The target was the polymerase nucleotidyl transferase domain-containing protein from Thermoprotei, possibly one domain of a longer chain. The binder was a nanobody, a single antibody domain that meets its target mainly through three loops, CDR1 to CDR3. All structures here, and every gain, loss or lack of change, were computed, not measured in a laboratory. Residues are numbered sequentially along each chain.

Target sequence: MMRGVNAGSLWNGTPAMKIIEKFIEEVRDKGVTIKALILIGSRARGDWKPWSDIDLLVVVDKDEDKYKIPVGIIDARPYTISELLEGIEKCEVEIIEAFEYGKVILDDGTWAEMRSRYAEVKKKYGIERYRGGWRIRNRA
Starting nanobody: EVQLVESGGGLVQAGGSLRLFCAASGFTVSDNMMAWLRQAPGKRREWVALIDEGGLISYADSVKDRFTISRDNAKNTVSLQMNSLKPEDTAIYFCARMDLGLVDLWGQGTQVTVSS

The predicted pose of the binder on its target:
Amino acid sequence: MMRGVNAGSLWNGTPAMKIIEKFIEEVRDKGVTIKALILIGSRARGDWKPWSDIDLLVVVDKDEDKYKIPVGIIDARPYTISELLEGIEKCEVEIIEAFEYGKVILDDGTWAEMRSRYAEVKKKYGIERYRGGWRIRNRA
Amino acid sequence: EVQLVESGGGLVQAGGSLRLFCAASGFTVSDNMMAWLRQAPGKRREWVALIDEGGLISYADSVKDRFTISRDNAKNTVSLQMNSLKPEDTAIYFCARMDLGLVDLWGQGTQVTVSS
Repeated sequence: MMRGVNAGSLWNGTPAMKIIEKFIEEVRDKGVTIKALILIGSRARGDWKPWSDIDLLVVVDKDEDKYKIPVGIIDARPYTISELLEGIEKCEVEIIEAFEYGKVILDDGTWAEMRSRYAEVKKKYGIERYRGGWRIRNRA
Repeated sequence: EVQLVESGGGLVQAGGSLRLFCAASGFTVSDNMMAWLRQAPGKRREWVALIDEGGLISYADSVKDRFTISRDNAKNTVSLQMNSLKPEDTAIYFCARMDLGLVDLWGQGTQVTVSS
């Protein structure tokens, strides 16, 4: 269930989504189950440049799968579900950015479930945009 | 049979220069996207310079204007000229072939150490 996402182009005119499609194929060929694949960073925000990395957050099933992720012009950040949940609870900036600006490429239902948890944490701690970053109002 | 072999690494003072070489066998470099990547201690591998089949070049922002990738089709080699080296450039440098932006063939790497 791959969603159409505008991730822009590379310096040589190649669509970034073509690279992402190859990445998915290679990850699956290694027997890795992708629970979610989220475009993050400048290409998700829309302020990318042709030489910008392709930044992906990859939710995997098993801890060992984190070490089977291909290398290249894709900067993939692998998370298990438990690591993603921990990042939500700790209000980690990369995780906040992923839920606020990330564009979903693949989701087996995991990301949707974690989005509900993120919404609870956001409300509980008062996570809000502040001066080009994020502020947590209710933690202190 | 199909392989990449890097050379030219070493120890250099900050502000100095080094030139890395990568010899390819079993395939033609000019028919492929070729890259240099590096891995600093405790960090993920990152690309630094790319040259595609058509000769279009891209650099990572951290090395732009200091590093130059080139290829020699007659010798079937790729080179990386590294100028104005900084301690942050210390890493193992890998020559690689890419298919659609993902590495499908690695060299063994060559160590570059930049002392302050």

In the starting model, the nanobody sat across a groove-like mix of target loops, a helix and a strand. Its CDR3 did much of the work. M98 lay against G72 and I73, D99 formed a salt bridge with K22, and L100 and L102 covered the helix around K18, K22, F23 and E26. The backbones of G101 and V103 hydrogen-bonded to those of I73 and V71. CDR2 faced the target loop around W11 and N12: L50 and S58 touched W11, while D52 and L56 met N12. From the framework, R44 paired with D75, W47 with D53, and D61 with W51. This design was the first incumbent, the one each new variant had to beat.

The first variant carried G54D in CDR2. G54 had no steady contact with the target. The predicted affinity was essentially unchanged, and the incumbent stayed. D54 made no steady contact either, although nearby D52 lost its hydrogen bond to N12 and L56 gained contact with W11. A side chain that does not reach the target probably had little to offer, even with a new charge.

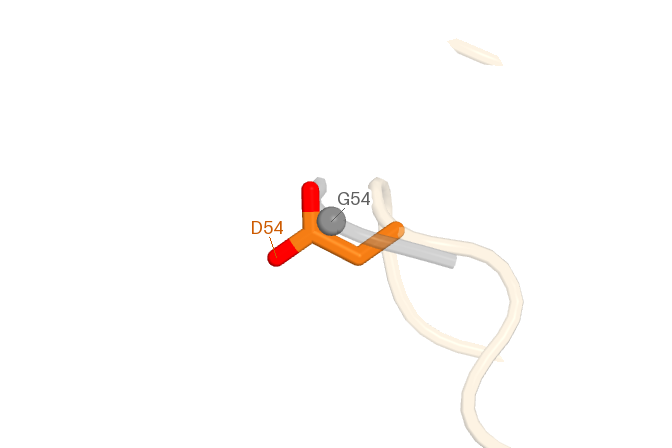
Close-up of G54D, with the old side chain in gray and the new one in orange; no target residue, which would be blue, is close enough to be drawn. Here and below, any dashes link polar atoms that lie close in one sampled model; the text follows the consensus of the predictions, so the two can differ.

Next came D52W, replacing the small acid that hydrogen-bonded to N12. Predicted affinity decreased, so D52 was kept. W52 did pack against the target's L10 and W11, but M33 lost its contact with W11, L56 its contact with N12, and D61 its hydrogen bond to W51. The bulk of tryptophan probably cost more in neighboring contacts than it added.

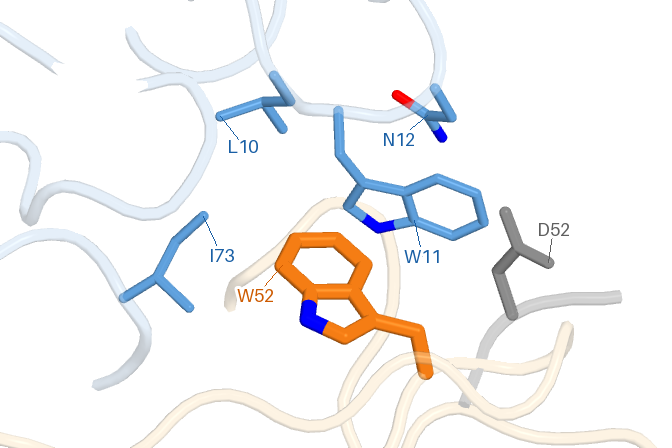
Close-up of D52W beside target residues L10, W11, N12 and I73.

The following variant was L50I, in CDR2, where L50 rested against W11 and I73. This mutation was predicted to improve binding, and the variant became the incumbent. I50 touched the same two target residues, while M98 lost its contact with I73. The contacts therefore do not explain the gain; the two side chains are equally greasy and differ only in shape.

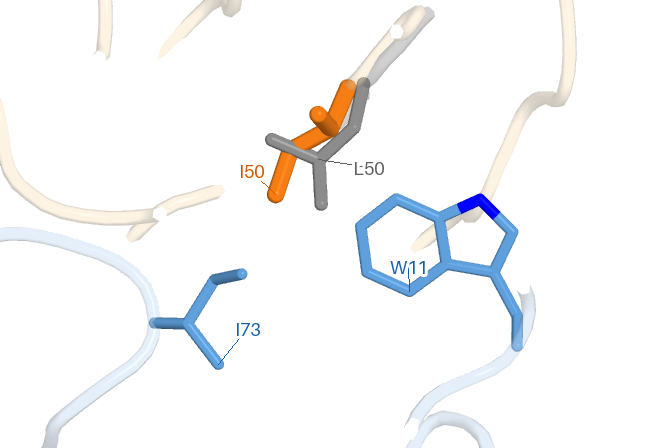
Close-up of L50I beside target residues W11 and I73.

L56F/Y59P/G101L was then built on that incumbent. L56 packed against N12 and hydrogen-bonded to W11 through its own backbone, Y59 only grazed W51, and G101 shared a backbone hydrogen bond with I73. The result was a large predicted loss, and the incumbent stood. The model gave no reliable placement for the binder, so the new contacts cannot be read, and the three mutations cannot be told apart.

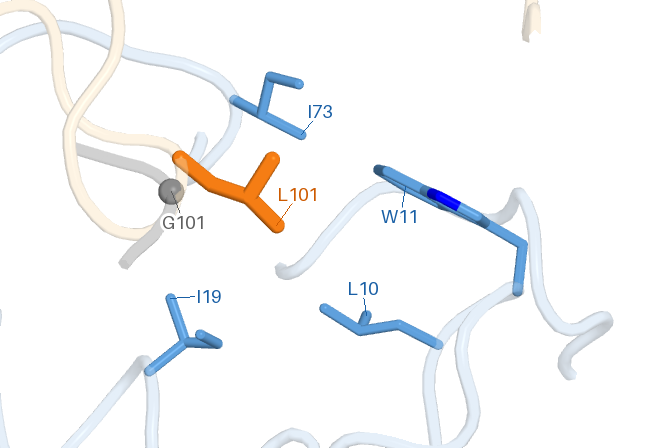
Close-up of G101L, from the triple variant, beside target residues L10, W11, I19 and I73.

I57R/S58L/L100I changed two CDR2 residues and one in CDR3. I57 had made only slight contact with W11, S58 sat against W11, and L100 covered K18 and K22. Predicted affinity fell, and none of the three was carried forward. R57 found no steady partner, L58 kept W11, and I100 exchanged K18 for I19. I50 also lost I73. The loss belongs to the set, and the contacts do not single out a cause.

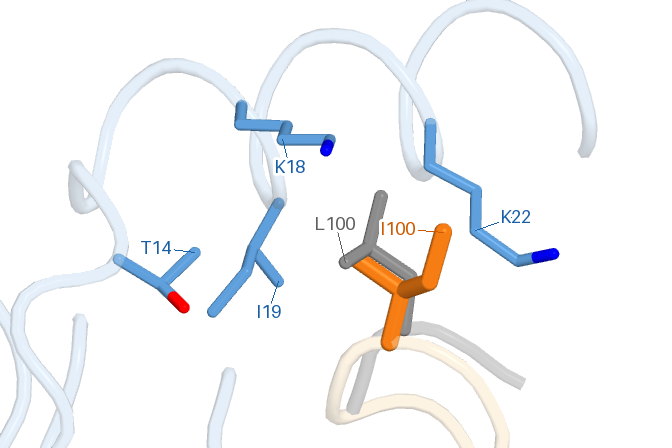
Close-up of L100I, from the triple variant, beside target residues T14, K18, I19 and K22.

V103W tested the end of CDR3, where V103 packed against V71 and paired with it backbone to backbone. The mutation was predicted to impair binding severely, and V103 remained. No trustworthy pose emerged. Tryptophan is much larger than valine, so a likely reason is that it did not fit so close to V71.

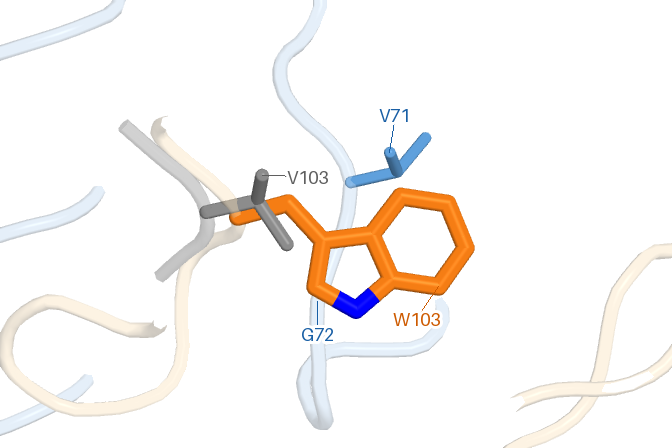
Close-up of V103W beside target residues V71 and G72.

With G101F, a residue without a side chain gave way to a large aromatic one. G101 had contributed only its backbone hydrogen bond with I73. Predicted affinity increased, and F101 entered the incumbent. The backbone bond survived, and the new ring reached L10, W11, N12, T14, I19 and I73. Some CDR2 contacts were lost, including I50 with I73 and the hydrogen bonds of D52 and L56, but the broad new apolar contact probably outweighed them.

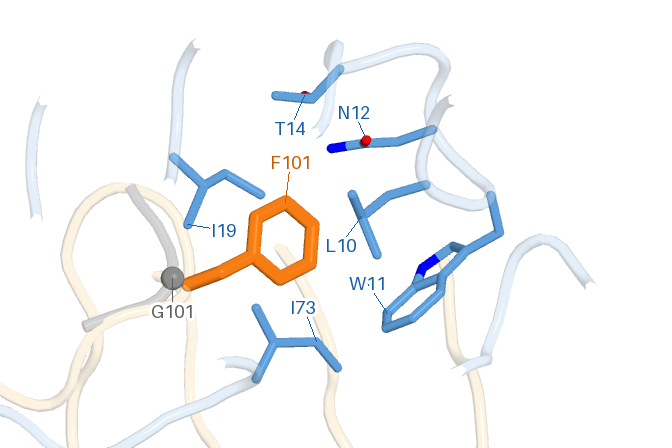
Close-up of G101F beside target residues L10, W11, N12, T14, I19 and I73.

D99S/F101Y/L102E altered three CDR3 residues at once. D99 held K22 by a salt bridge, F101 filled the pocket just described, and L102 lay against I19, K22, F23 and I74. There was a large predicted loss, and the incumbent was retained. The binder could not be placed with confidence. Removing one charge from beside K22 and putting another among mostly apolar residues may both have hurt, but the variant does not separate them from F101Y.

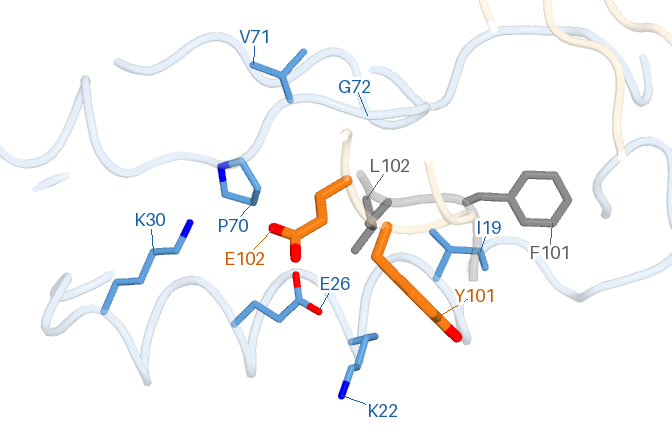
Close-up of F101Y and L102E beside target residues I19, K22, E26, K30, P70, V71 and G72.

D52E/S58M/Y59G returned to CDR2. By now D52 made only faint contact with N12, S58 touched W11, and Y59 brushed W51. The trio was predicted to improve binding and was carried forward whole. E52 hydrogen-bonded to W11 and N12, M58 packed against both W11 and W51, and G59 touched nothing steadily. The longer side chains at 52 and 58 probably helped by reaching further, though their shares, and that of Y59G, remain unknown.

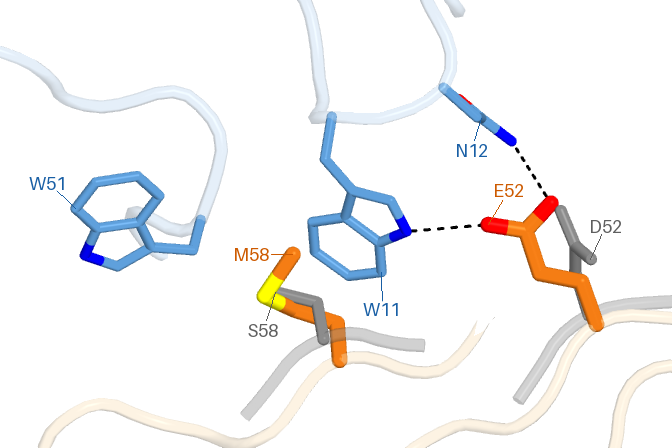
Close-up of S58M and D52E beside target residues W11, N12 and W51.

I50P/E52D/L56I followed. I50 and L56 both rested against W11, and E52 held W11 and N12. Predicted affinity decreased sharply, leaving the incumbent in place. P50 still met W11, but D52 only skimmed N12 and I56 lost the target. Farther away, W47 lost its hydrogen bond to D53, and R44 and D99 lost packing against R77 and K22. Proline's rigid backbone may have contributed, but it was not tested alone.

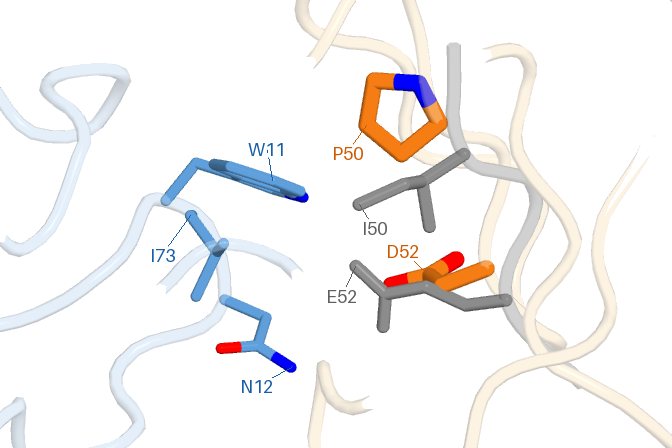
Close-up of E52D and I50P beside target residues W11, N12 and I73.

E52Y/L100I/L102V replaced the hydrogen-bonding E52 and two leucines facing the helix: L100, against K18, I19 and K22, and L102, against I19, K22, F23 and I74. The variant suffered a large predicted loss and was dropped. No dependable pose was available to show why, and the mutations' effects could not be separated.

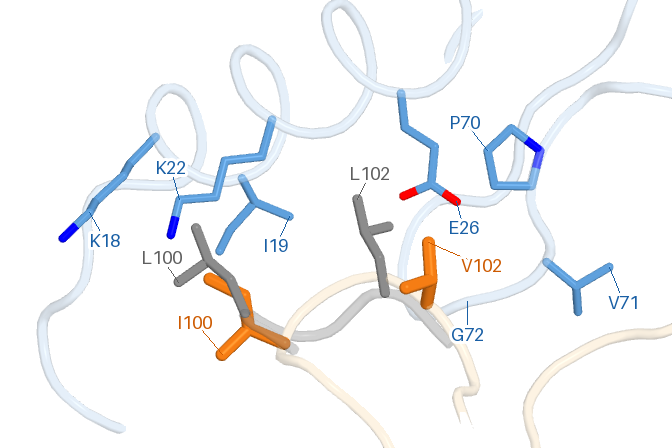
Close-up of L102V and L100I beside target residues K18, I19, K22, E26, P70, V71 and G72.

L56A trimmed the leucine that packed against W11. Predicted affinity held steady, so the incumbent was kept. A56 no longer touched the target, while D61 gained contact with W51. The contact made by L56 probably contributed little.

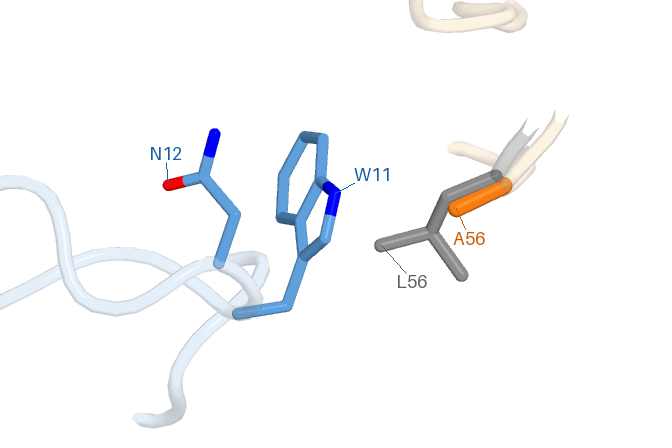
Close-up of L56A beside target residues W11 and N12.

L100M/F101R/L102F rewrote the center of CDR3, where L100 and L102 covered the helix and F101 spanned the loop from L10 to T14 along with I19 and I73. Binding was predicted to be greatly impaired, and all three original residues stayed. The pose was again unreliable. A positive charge at 101 suits apolar surroundings poorly, but its part in the loss cannot be isolated here.

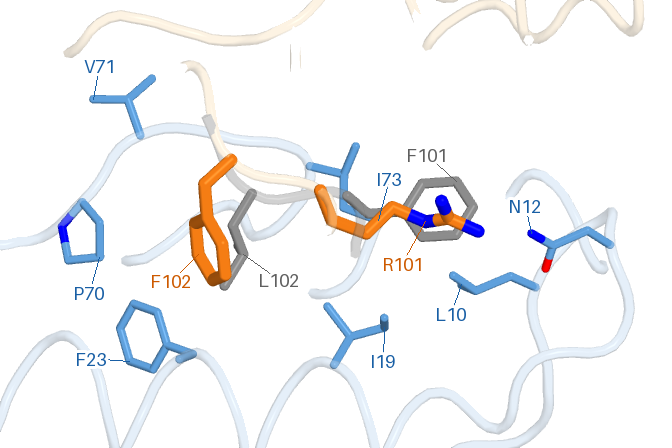
Close-up of F101R and L102F beside target residues L10, N12, I19, F23, P70, V71 and I73.

F101N changed that aromatic residue by itself. F101 still touched L10, W11, N12, T14, I19 and I73 and kept its backbone bond with I73. A large predicted loss followed, and F101 was retained. The model no longer placed the binder with confidence. Lost size is not the whole story, since G101 had served the earlier designs; the polar side chain of asparagine was probably a poor match for so many apolar neighbors.

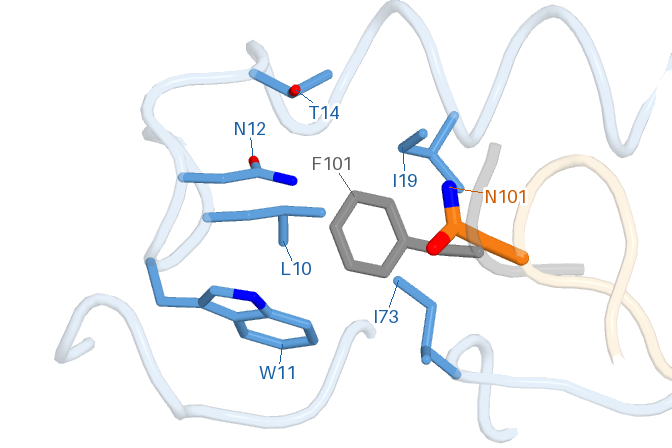
Close-up of F101N beside target residues L10, W11, N12, T14, I19 and I73.

L56M put a flexible, similarly sized side chain where L56 met W11. The prediction was neutral, and L56 stayed. M56 kept the contact with W11, which fits the small change in size and polarity.

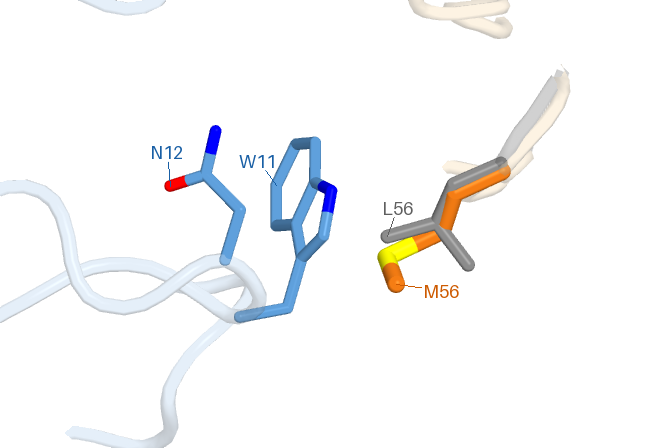
Close-up of L56M beside target residues W11 and N12.

L56F placed an aromatic ring at the same spot against W11. Once more, predicted affinity was about level, and the incumbent did not change. F56 also packed against W11. The extra ring apparently brought no advantage at a position that even alanine had filled without a predicted penalty.

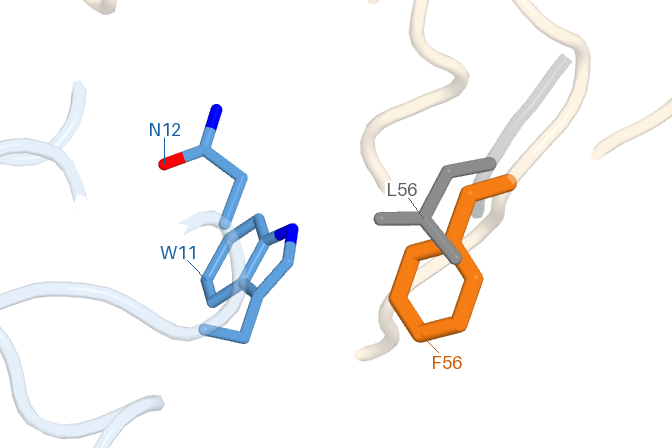
Close-up of L56F beside target residues W11 and N12.

L100H exchanged the leucine lying against K18, I19 and K22 for a polar ring. Predicted affinity decreased, and L100 was kept. H100 touched only K22. Nearby, D99 lost its packing against K22 and came close to the like-charged E26, and F101 let go of T14. Histidine is more polar than leucine, which probably made it a weaker cover for this part of the helix.

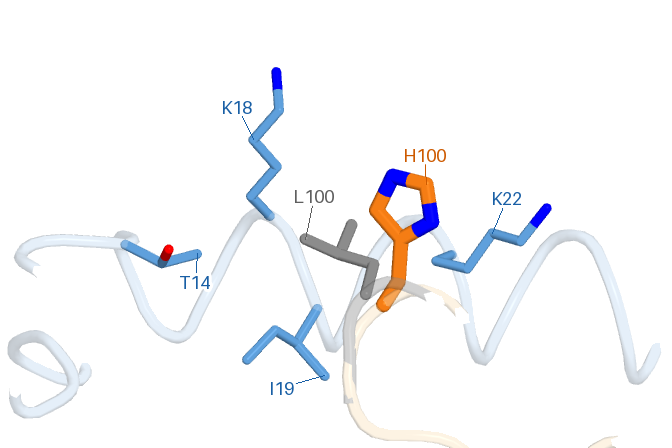
Close-up of L100H beside target residues T14, K18, I19 and K22.

The best design overall was therefore the incumbent set by D52E/S58M/Y59G, which also carried L50I and G101F. Its predicted affinity was far higher than that of the starting design.

Final nanobody: EVQLVESGGGLVQAGGSLRLFCAASGFTVSDNMMAWLRQAPGKRREWVAIIEEGGLIMGADSVKDRFTISRDNAKNTVSLQMNSLKPEDTAIYFCARMDLFLVDLWGQGTQVTVSS

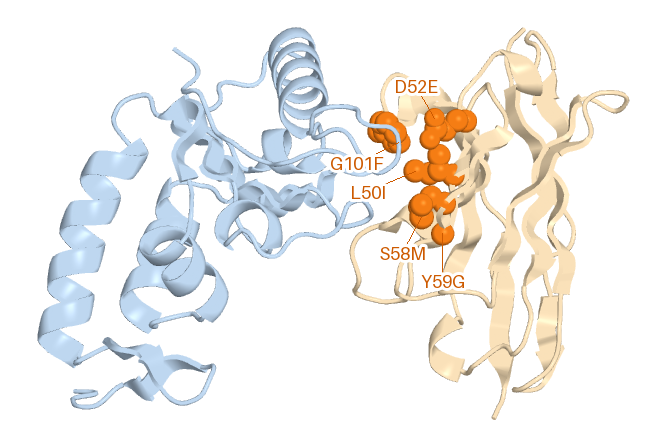
The whole final complex, with the target in pale blue, the binder in pale orange, and the side chains that differ from the start as orange spheres.

For this target, the predictions favored a CDR3 that is mostly apolar and closely fitted. Position 101 mattered most clearly: phenylalanine, reaching from L10 to I73, beat glycine, and asparagine alone was very damaging. Leucine at 100 was favored over histidine against K18, I19 and K22. Leucine at 102 suited I19, F23 and I74, but its replacements were tried only in groups, so its own weight is uncertain. The same doubt applies to D99, whose negative charge matches K22. At 103, beside V71, a small side chain such as valine was favored, and tryptophan was to be avoided.

CDR2 needed to meet W11 and N12 without crowding them. Isoleucine at 50 was favored over leucine; proline there appeared only in a failing group. At 52, an acid able to hydrogen-bond was preferred to tryptophan, and glutamate came in with a successful group. Methionine at 58, reaching W11 and W51, arrived in that same group, as did glycine at 59, so none of the three has proven merit alone. Position 56 was forgiving, with leucine, alanine, methionine and phenylalanine predicted to be about equal, and position 54 offered little because it did not reach the target. In the framework, R44 facing D75, W47 facing D53 and D61 facing W51 were never varied; their contacts suggest keeping them, but no variant tested that.